The target was a chemoreceptor zinc-binding domain-containing protein from Bacteroidota, possibly a single domain of it. Its site was a helical surface with hydrophobic patches set among charged side chains, and the binder was an antibody Fv.

Target sequence: MESKVYNISELQFEHRLWKSEMKIIIGELNVYQKWLGCMGQKSHSVEFQKKIEKFQNKFVIQKTHFDSFNDKINSRDNFINSLEKEQSKNVSKENITDHSNLRSDINYALKLYKELTADYKIFCESAEF

Starting design: VH: QVQLVQSGAEVKKPGSSVKVSCKSSGGSSDNYIISWVRQAPGQGLDWMGGILPVYDRTAYAQKFQGRVTISADIFSNTAYMELNSLTSEDTAVYFCARTSLKLKALAEYVWGQGTTVTVSS VL: QSALTQPPAVSGTPGQRVTISCSGSDSIFGNYDANWYQQFPGTAPKLLIYSDNKRPSVVPDRFSGSKSGTSASLAISGLQSEDEAEYYCAAWRLVRLKAVFGGGTQLTVL

Predicted complex (target, then binder):
Amino acid sequence: MESKVYNISELQFEHRLWKSEMKIIIGELNVYQKWLGCMGQKSHSVEFQKKIEKFQNKFVIQKTHFDSFNDKINSRDNFINSLEKEQSKNVSKENITDHSNLRSDINYALKLYKELTADYKIFCESAEF
Amino acid sequence: QVQLVQSGAEVKKPGSSVKVSCKSSGGSSDNYIISWVRQAPGQGLDWMGGILPVYDRTAYAQKFQGRVTISADIFSNTAYMELNSLTSEDTAVYFCARTSLKLKALAEYVWGQGTTVTVSS
Amino acid sequence: QSALTQPPAVSGTPGQRVTISCSGSDSIFGNYDANWYQQFPGTAPKLLIYSDNKRPSVVPDRFSGSKSGTSASLAISGLQSEDEAEYYCAAWRLVRLKAVFGGGTQLTVL
Repeated sequence: MESKVYNISELQFEHRLWKSEMKIIIGELNVYQKWLGCMGQKSHSVEFQKKIEKFQNKFVIQKTHFDSFNDKINSRDNFINSLEKEQSKNVSKENITDHSNLRSDINYALKLYKELTADYKIFCESAEF
Repeated sequence: QVQLVQSGAEVKKPGSSVKVSCKSSGGSSDNYIISWVRQAPGQGLDWMGGILPVYDRTAYAQKFQGRVTISADIFSNTAYMELNSLTSEDTAVYFCARTSLKLKALAEYVWGQGTTVTVSS
Repeated sequence: QSALTQPPAVSGTPGQRVTISCSGSDSIFGNYDANWYQQFPGTAPKLLIYSDNKRPSVVPDRFSGSKSGTSASLAISGLQSEDEAEYYCAAWRLVRLKAVFGGGTQLTVL
């Protein structure tokens, strides 16, 4: 089988899609953290406070992942934009491999985010007084 | 102000296993990564694996996959590395290192003193 | 075998600027963060540079780092005799909890 040749437009489109998705996720994380802070102020239970801190730490880790991906995508956009200015049609095989590796890492982080939000919703339901 | 203190030196026979501990003192306990890195005599640093305790997530270098188990006890602030089926090629100094997410880069910024493991008959 | 290649040795005289290179066979630093470590004989490594070019506050500003898609570089300006040590680059992939170290570079100060 021959490998598919990617053009600049396909890479730019996927970059835009990722940035849009991650912007939504970061917004959701900010809401979850704010709500978690409110919940923590209502109870003095040591065990409840430990769970609050564990979720807060996980939210920080998730934001760190997506902030790092945004930085990587911006760097890739700058390079790809320079190719477009020079009217180059094709991206190097090395750059296509880097893009595929970034996709894999983003999808893995999205999986971790999905698991975290599922656990968080269960926690919120169980924490009603 | 974070310190990592590792368990003492060990002498092991081929075919046995070793479990090295790494206890954190000071600093935040929940939001960090513990990595394990070894260094054979006269050789470079060789990453073995790591753990993110808050998620109970581990990763291993392929070279050690199946022989190494990394774990952590958040309550005692102690991480462990167990290496099985030892050979003389496993003779090395074993380091733990801690990465804080406060640096916004996951780099090992604090290292333990190292644990010498000698495998000989 | 390291996936990152460093020169085995570099040398310089006091006051000089030296650089230590770190490269992979693929564009490894396109997806990984670059770190640098200093190690004196018989001691644990010490972090010098993280996130490609950032420096912990305890590290003097004469140490600097840079990265391109295929390589990372550590620069030491104003070389001092106490800088004689082994220097390691590493590549770090945050979301996967994975790292790889270079083979190390012995710096000699003459």

Every effect reported here came from a model's rating of a predicted interface, and neither structures nor outcomes were measured. Residues were numbered sequentially along each chain. Each mutant was made from and compared with the incumbent, the best design so far.

The first mutant combined heavy D30R and R57L with light D26E and S27T, and ranked far lower. Heavy R57 had hydrogen-bonded to target Y108, and light S27 had touched target E94. Leucine could not supply that hydrogen bond, which may have outweighed any relief from removing heavy D30 beside the like-charged target E53. There was no reliable pose in which to check this.

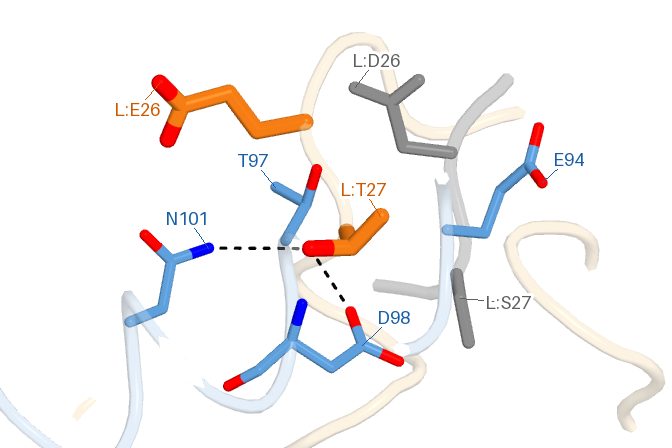
Light S27T and D26E near target E94, T97, D98 and N101, with old side chains gray, new ones orange and target residues blue. Dashes in these pictures mark polar contacts in a single prediction; a bond that most other predictions lack is treated as absent in the text.

Heavy Y55P with light N31F, D33N and V95L was predicted to weaken binding greatly. Heavy Y55, in CDR2, had hydrogen-bonded to target Q62, and light N31, in CDR1, to the backbone of target D98. Light D33 had formed a salt bridge with target K72, and light V95, in CDR3, had sat in the patch around target F69. Losing several polar interactions was a plausible cause, but the new pose was too uncertain to read.

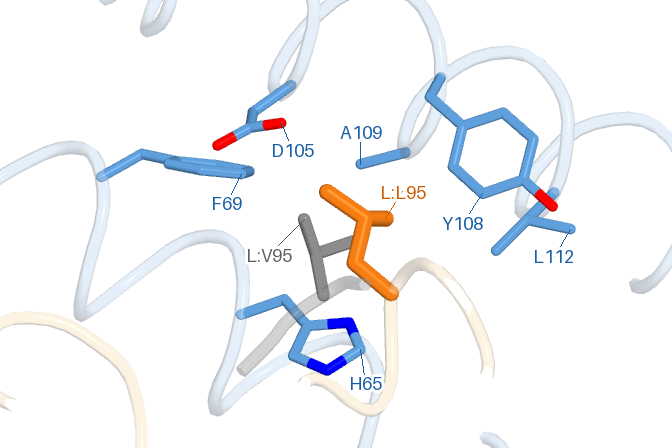
Light V95L among target H65, F69, Y108 and A109.

With heavy V54D and Y55V plus light R96F, the Fv was much less likely to bind, by the model. Light R96 had made a salt bridge to target D105, hydrogen-bonded to target S104 and lain along target Y108. Phenylalanine could at best replace the packing. Both heavy substitutions altered side chains resting on target K58. No dependable pose emerged, and the starting design remained the incumbent.

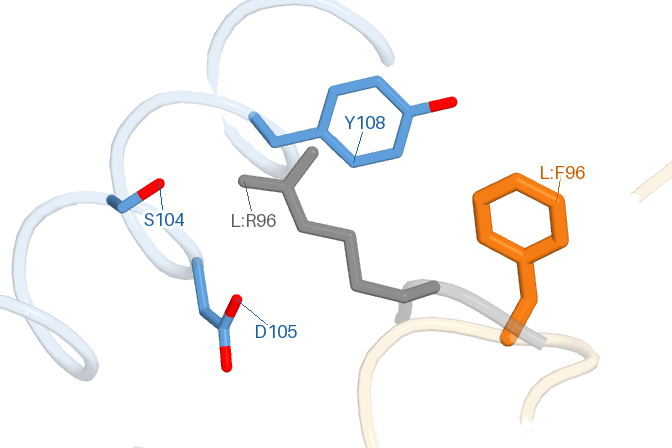
Light R96F, laid onto the earlier design's pose, with target S104, D105 and Y108.

Light N31S, Y32F, D52N and R93N together ranked higher and were carried forward. Light S31 traded the bond to target D98 for packing on target N101 and a backbone hydrogen bond with target K72. Light N93 exchanged the arginine's salt bridge to target D105 for a hydrogen bond. Light positions 32 and 52 made no steady contact, but heavy L103 now reached target K63 and light T70 reached target E94. Shorter side chains may have let the loops settle better, though no substitution was isolated.

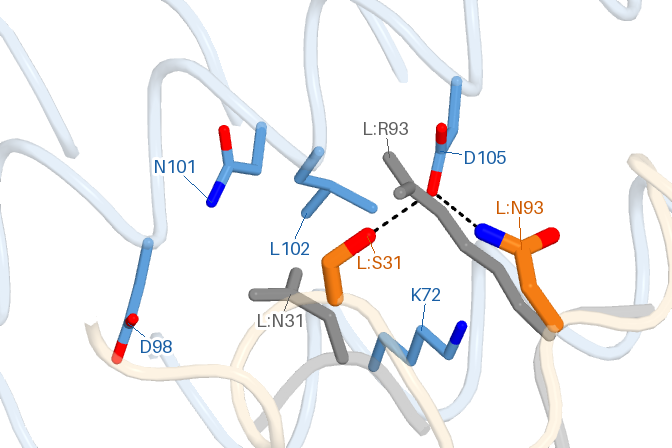
Light N31S and R93N with target K72, D98, N101 and D105.

Heavy V54I with light W92F and V95I made the modelled interaction weaker. Heavy I54 added target N57 and I61 to the valine's contacts, light I95 added target D105 and L112, and light position 92 stayed out of steady contact. However, the recently gained packing on target K63, E94 and N101 disappeared. The extra bulk of the isoleucines perhaps nudged the Fv out of a better seat.

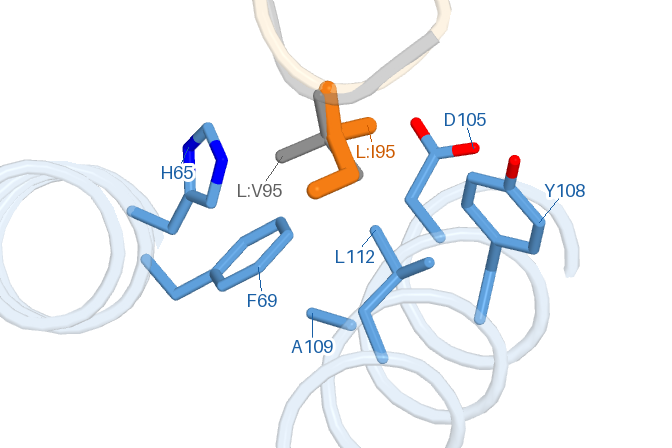
Light V95I with target H65, F69, D105, Y108 and L112.

Heavy L52V and V54H with light S31N and V95T were predicted to be very harmful. Heavy L52 had leaned on target I61, heavy V54 on target K54 and K58, and light V95 on the patch around target F69. These side chains became shorter or more polar, so poorer hydrophobic packing was a reasonable guess, although the complex could not be placed with confidence.

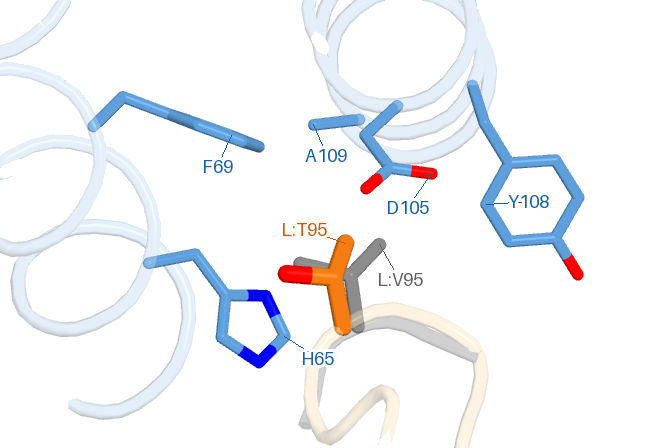
Light V95T with target H65, F69, Y108 and A109.

Heavy L103K alone, in CDR3, ranked about level with the incumbent and was not kept. The leucine had touched target K63 and the lysine found no steady partner, suggesting that this contact mattered little.

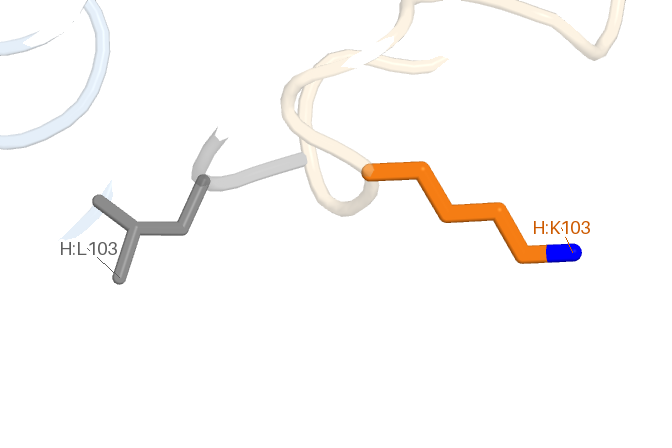
Heavy L103K, with the old binder laid onto the new pose and no target residue close enough to draw.

Heavy D56E alone was predicted to be harmless but brought no clear gain, so the incumbent stood. Aspartate had made no steady contact, and the longer glutamate only grazed target K54, apparently too loosely to help.

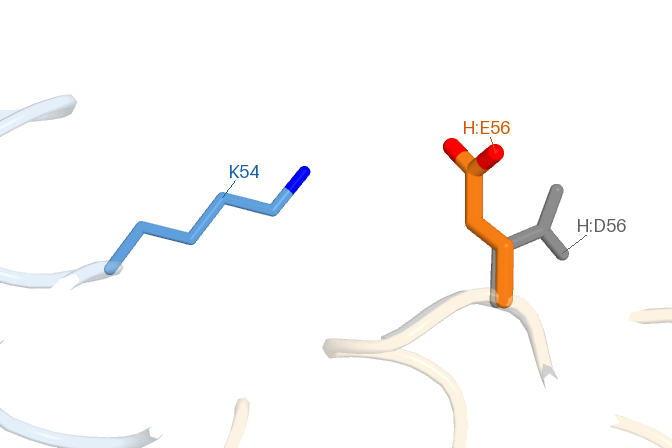
Heavy D56E beside target K54.

Heavy L103S with light G30D and V95I ranked lower. Heavy S103 lost target K63, and light D30 put a negative charge near target E94 and D98, where glycine had only brushed the latter. Light I95 again reached target L112, which heavy R57 no longer touched. Repulsion and crowding may have outweighed new heavy-chain contacts with target N57, K58 and I61.

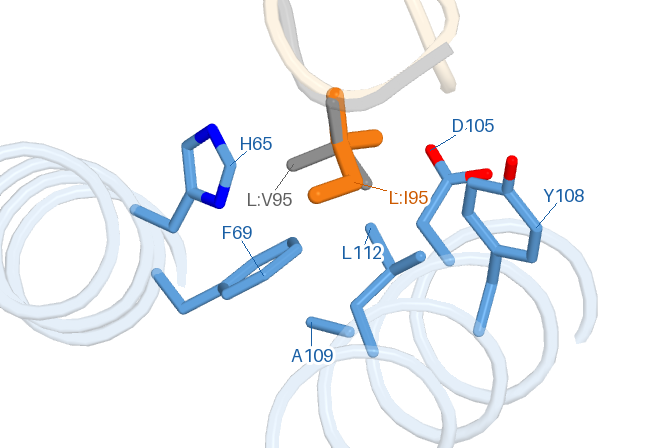
Light V95I among target H65, F69, D105, Y108 and L112.

Heavy Y55P and L103P with light S31T and R96K were predicted to weaken binding sharply. The prolines replaced residues lying on target K58, I61 and K63, and could have distorted both loops. Lysine might also have failed to reproduce the bonds from light R96 to target S104 and D105. Without a trustworthy pose, the cause stayed open.

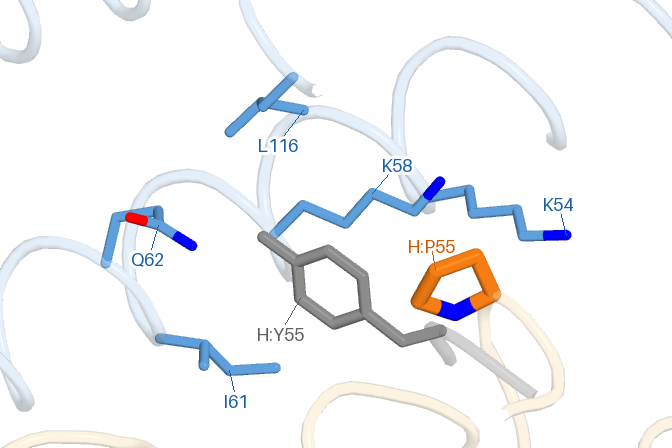
Heavy Y55P, laid onto the earlier design's pose, with target K54, K58, I61 and Q62.

Heavy D56E and L103K with light F29Y and K98R were predicted to strengthen binding, and this mutant became the incumbent. Heavy E56 now formed a salt bridge with target K54, and heavy K103 lay against target D67. Neither light position had a steady contact. Charge pairing may have helped, but each heavy substitution had been neutral alone, so the gain seemed to need their combination or an indirect effect of the light substitutions.

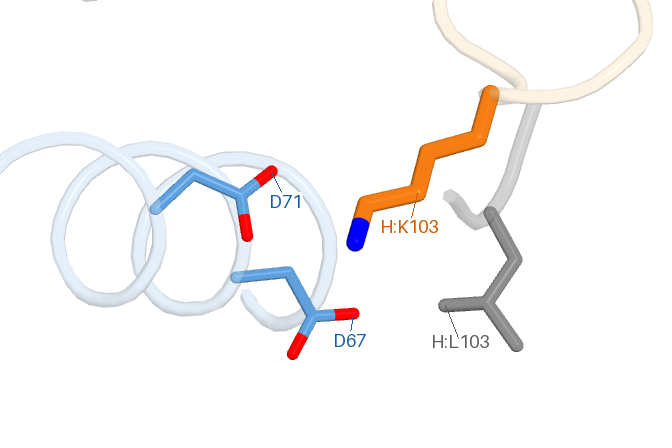
Heavy L103K near target D67 and D71, with the old binder laid onto the new pose.

With heavy Y55K and light Y29W and V95L, the modelled interaction got far weaker. Heavy K55 kept the hydrogen bond to target Q62 but lost target I61 and set a positive charge against target K58. Light L95 lost target F69, heavy N31 lost target N57, and light W29 made no steady contact. Either like charges or the leucine's poorer fit could have been responsible.

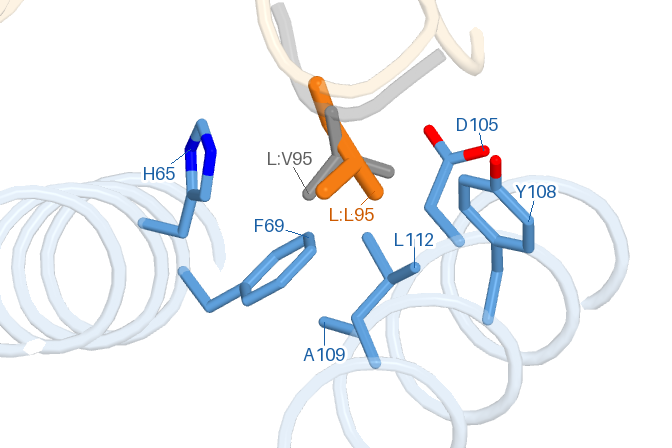
Light V95L with target H65, F69, D105, Y108 and A109.

Heavy A107G alone, in CDR3, was predicted to be helpful and was kept. Neither residue steadily touched the target, and heavy L101 lost a backbone hydrogen bond with target T64. The contacts did not explain the gain.

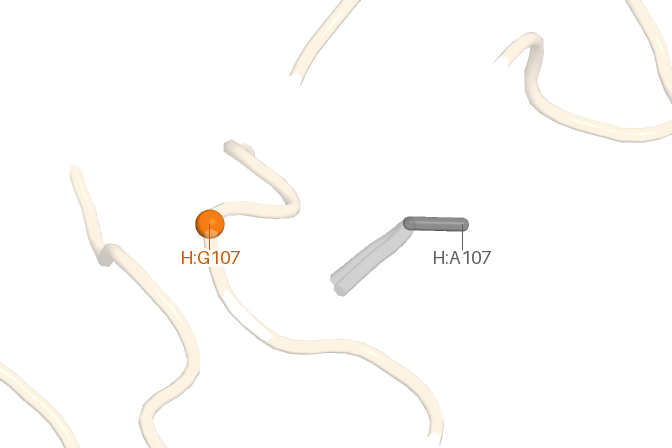
Heavy A107G, with the old binder laid onto the new pose and no target residue near enough to draw.

Heavy D30Y and Y55E with light D26G ranked higher and were carried forward. Heavy D30, in CDR1, had hydrogen-bonded to target N57 but sat near the like-charged target E53, whereas tyrosine lay against both and hydrogen-bonded to the glutamate. Heavy E55 only skimmed target K58, I61 and Q62, and light G26 grazed target N101. Light S31 shifted from target N101 and D105 to target K72, and heavy E56 lost its salt bridge. Replacing repulsion with packing was a plausible benefit, though it was not tested alone.

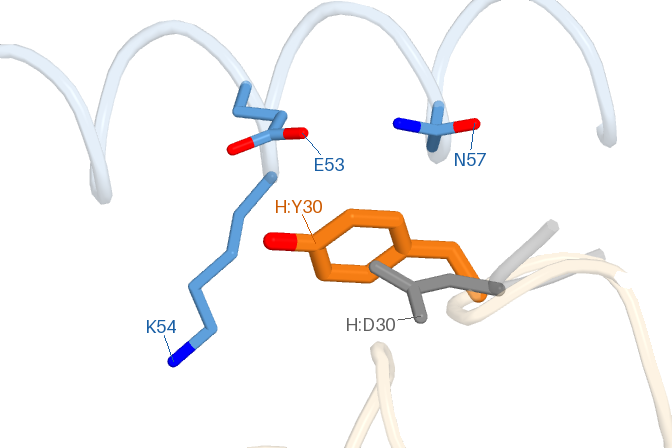
Heavy D30Y with target E53, K54 and N57.

That mutant was the best overall, ranking far above the start with a confidently predicted interface.

Final design: VH: QVQLVQSGAEVKKPGSSVKVSCKSSGGSSYNYIISWVRQAPGQGLDWMGGILPVEERTAYAQKFQGRVTISADIFSNTAYMELNSLTSEDTAVYFCARTSLKKKALGEYVWGQGTTVTVSS VL: QSALTQPPAVSGTPGQRVTISCSGSGSIYGSFDANWYQQFPGTAPKLLIYSNNKRPSVVPDRFSGSKSGTSASLAISGLQSEDEAEYYCAAWNLVRLRAVFGGGTQLTVL

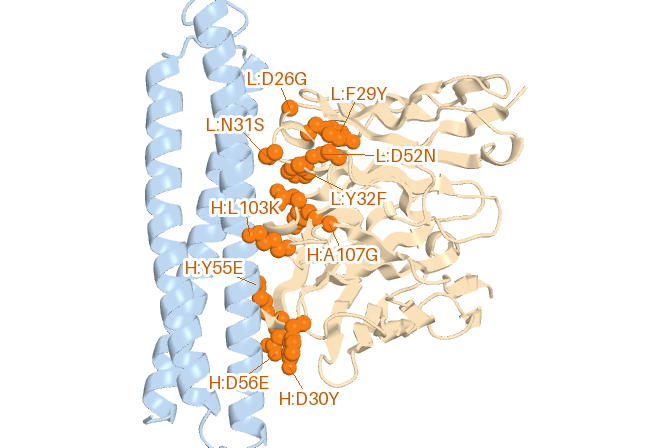
The whole final complex, with the target pale blue, the binder pale orange and side chains that differ from the start as orange spheres.

The predictions favored a compact valine at light 95 against target H65, F69, Y108 and A109, with light R96 and N93 bonding to target D105 and a small serine at light 31 near target K72. On the heavy chain, they favored nonpolar L52 and L101 on target I61, V54 against target K54 and K58, R57 bonding to target Y108, uncharged Y30 at target E53, and positive K103 paired with target D67. They argued against like charges beside target K58 or D98, prolines in the contacting heavy loops, and replacing heavy V54, light V95 or light R96. Each of these warnings rested on mutants carrying several substitutions at once.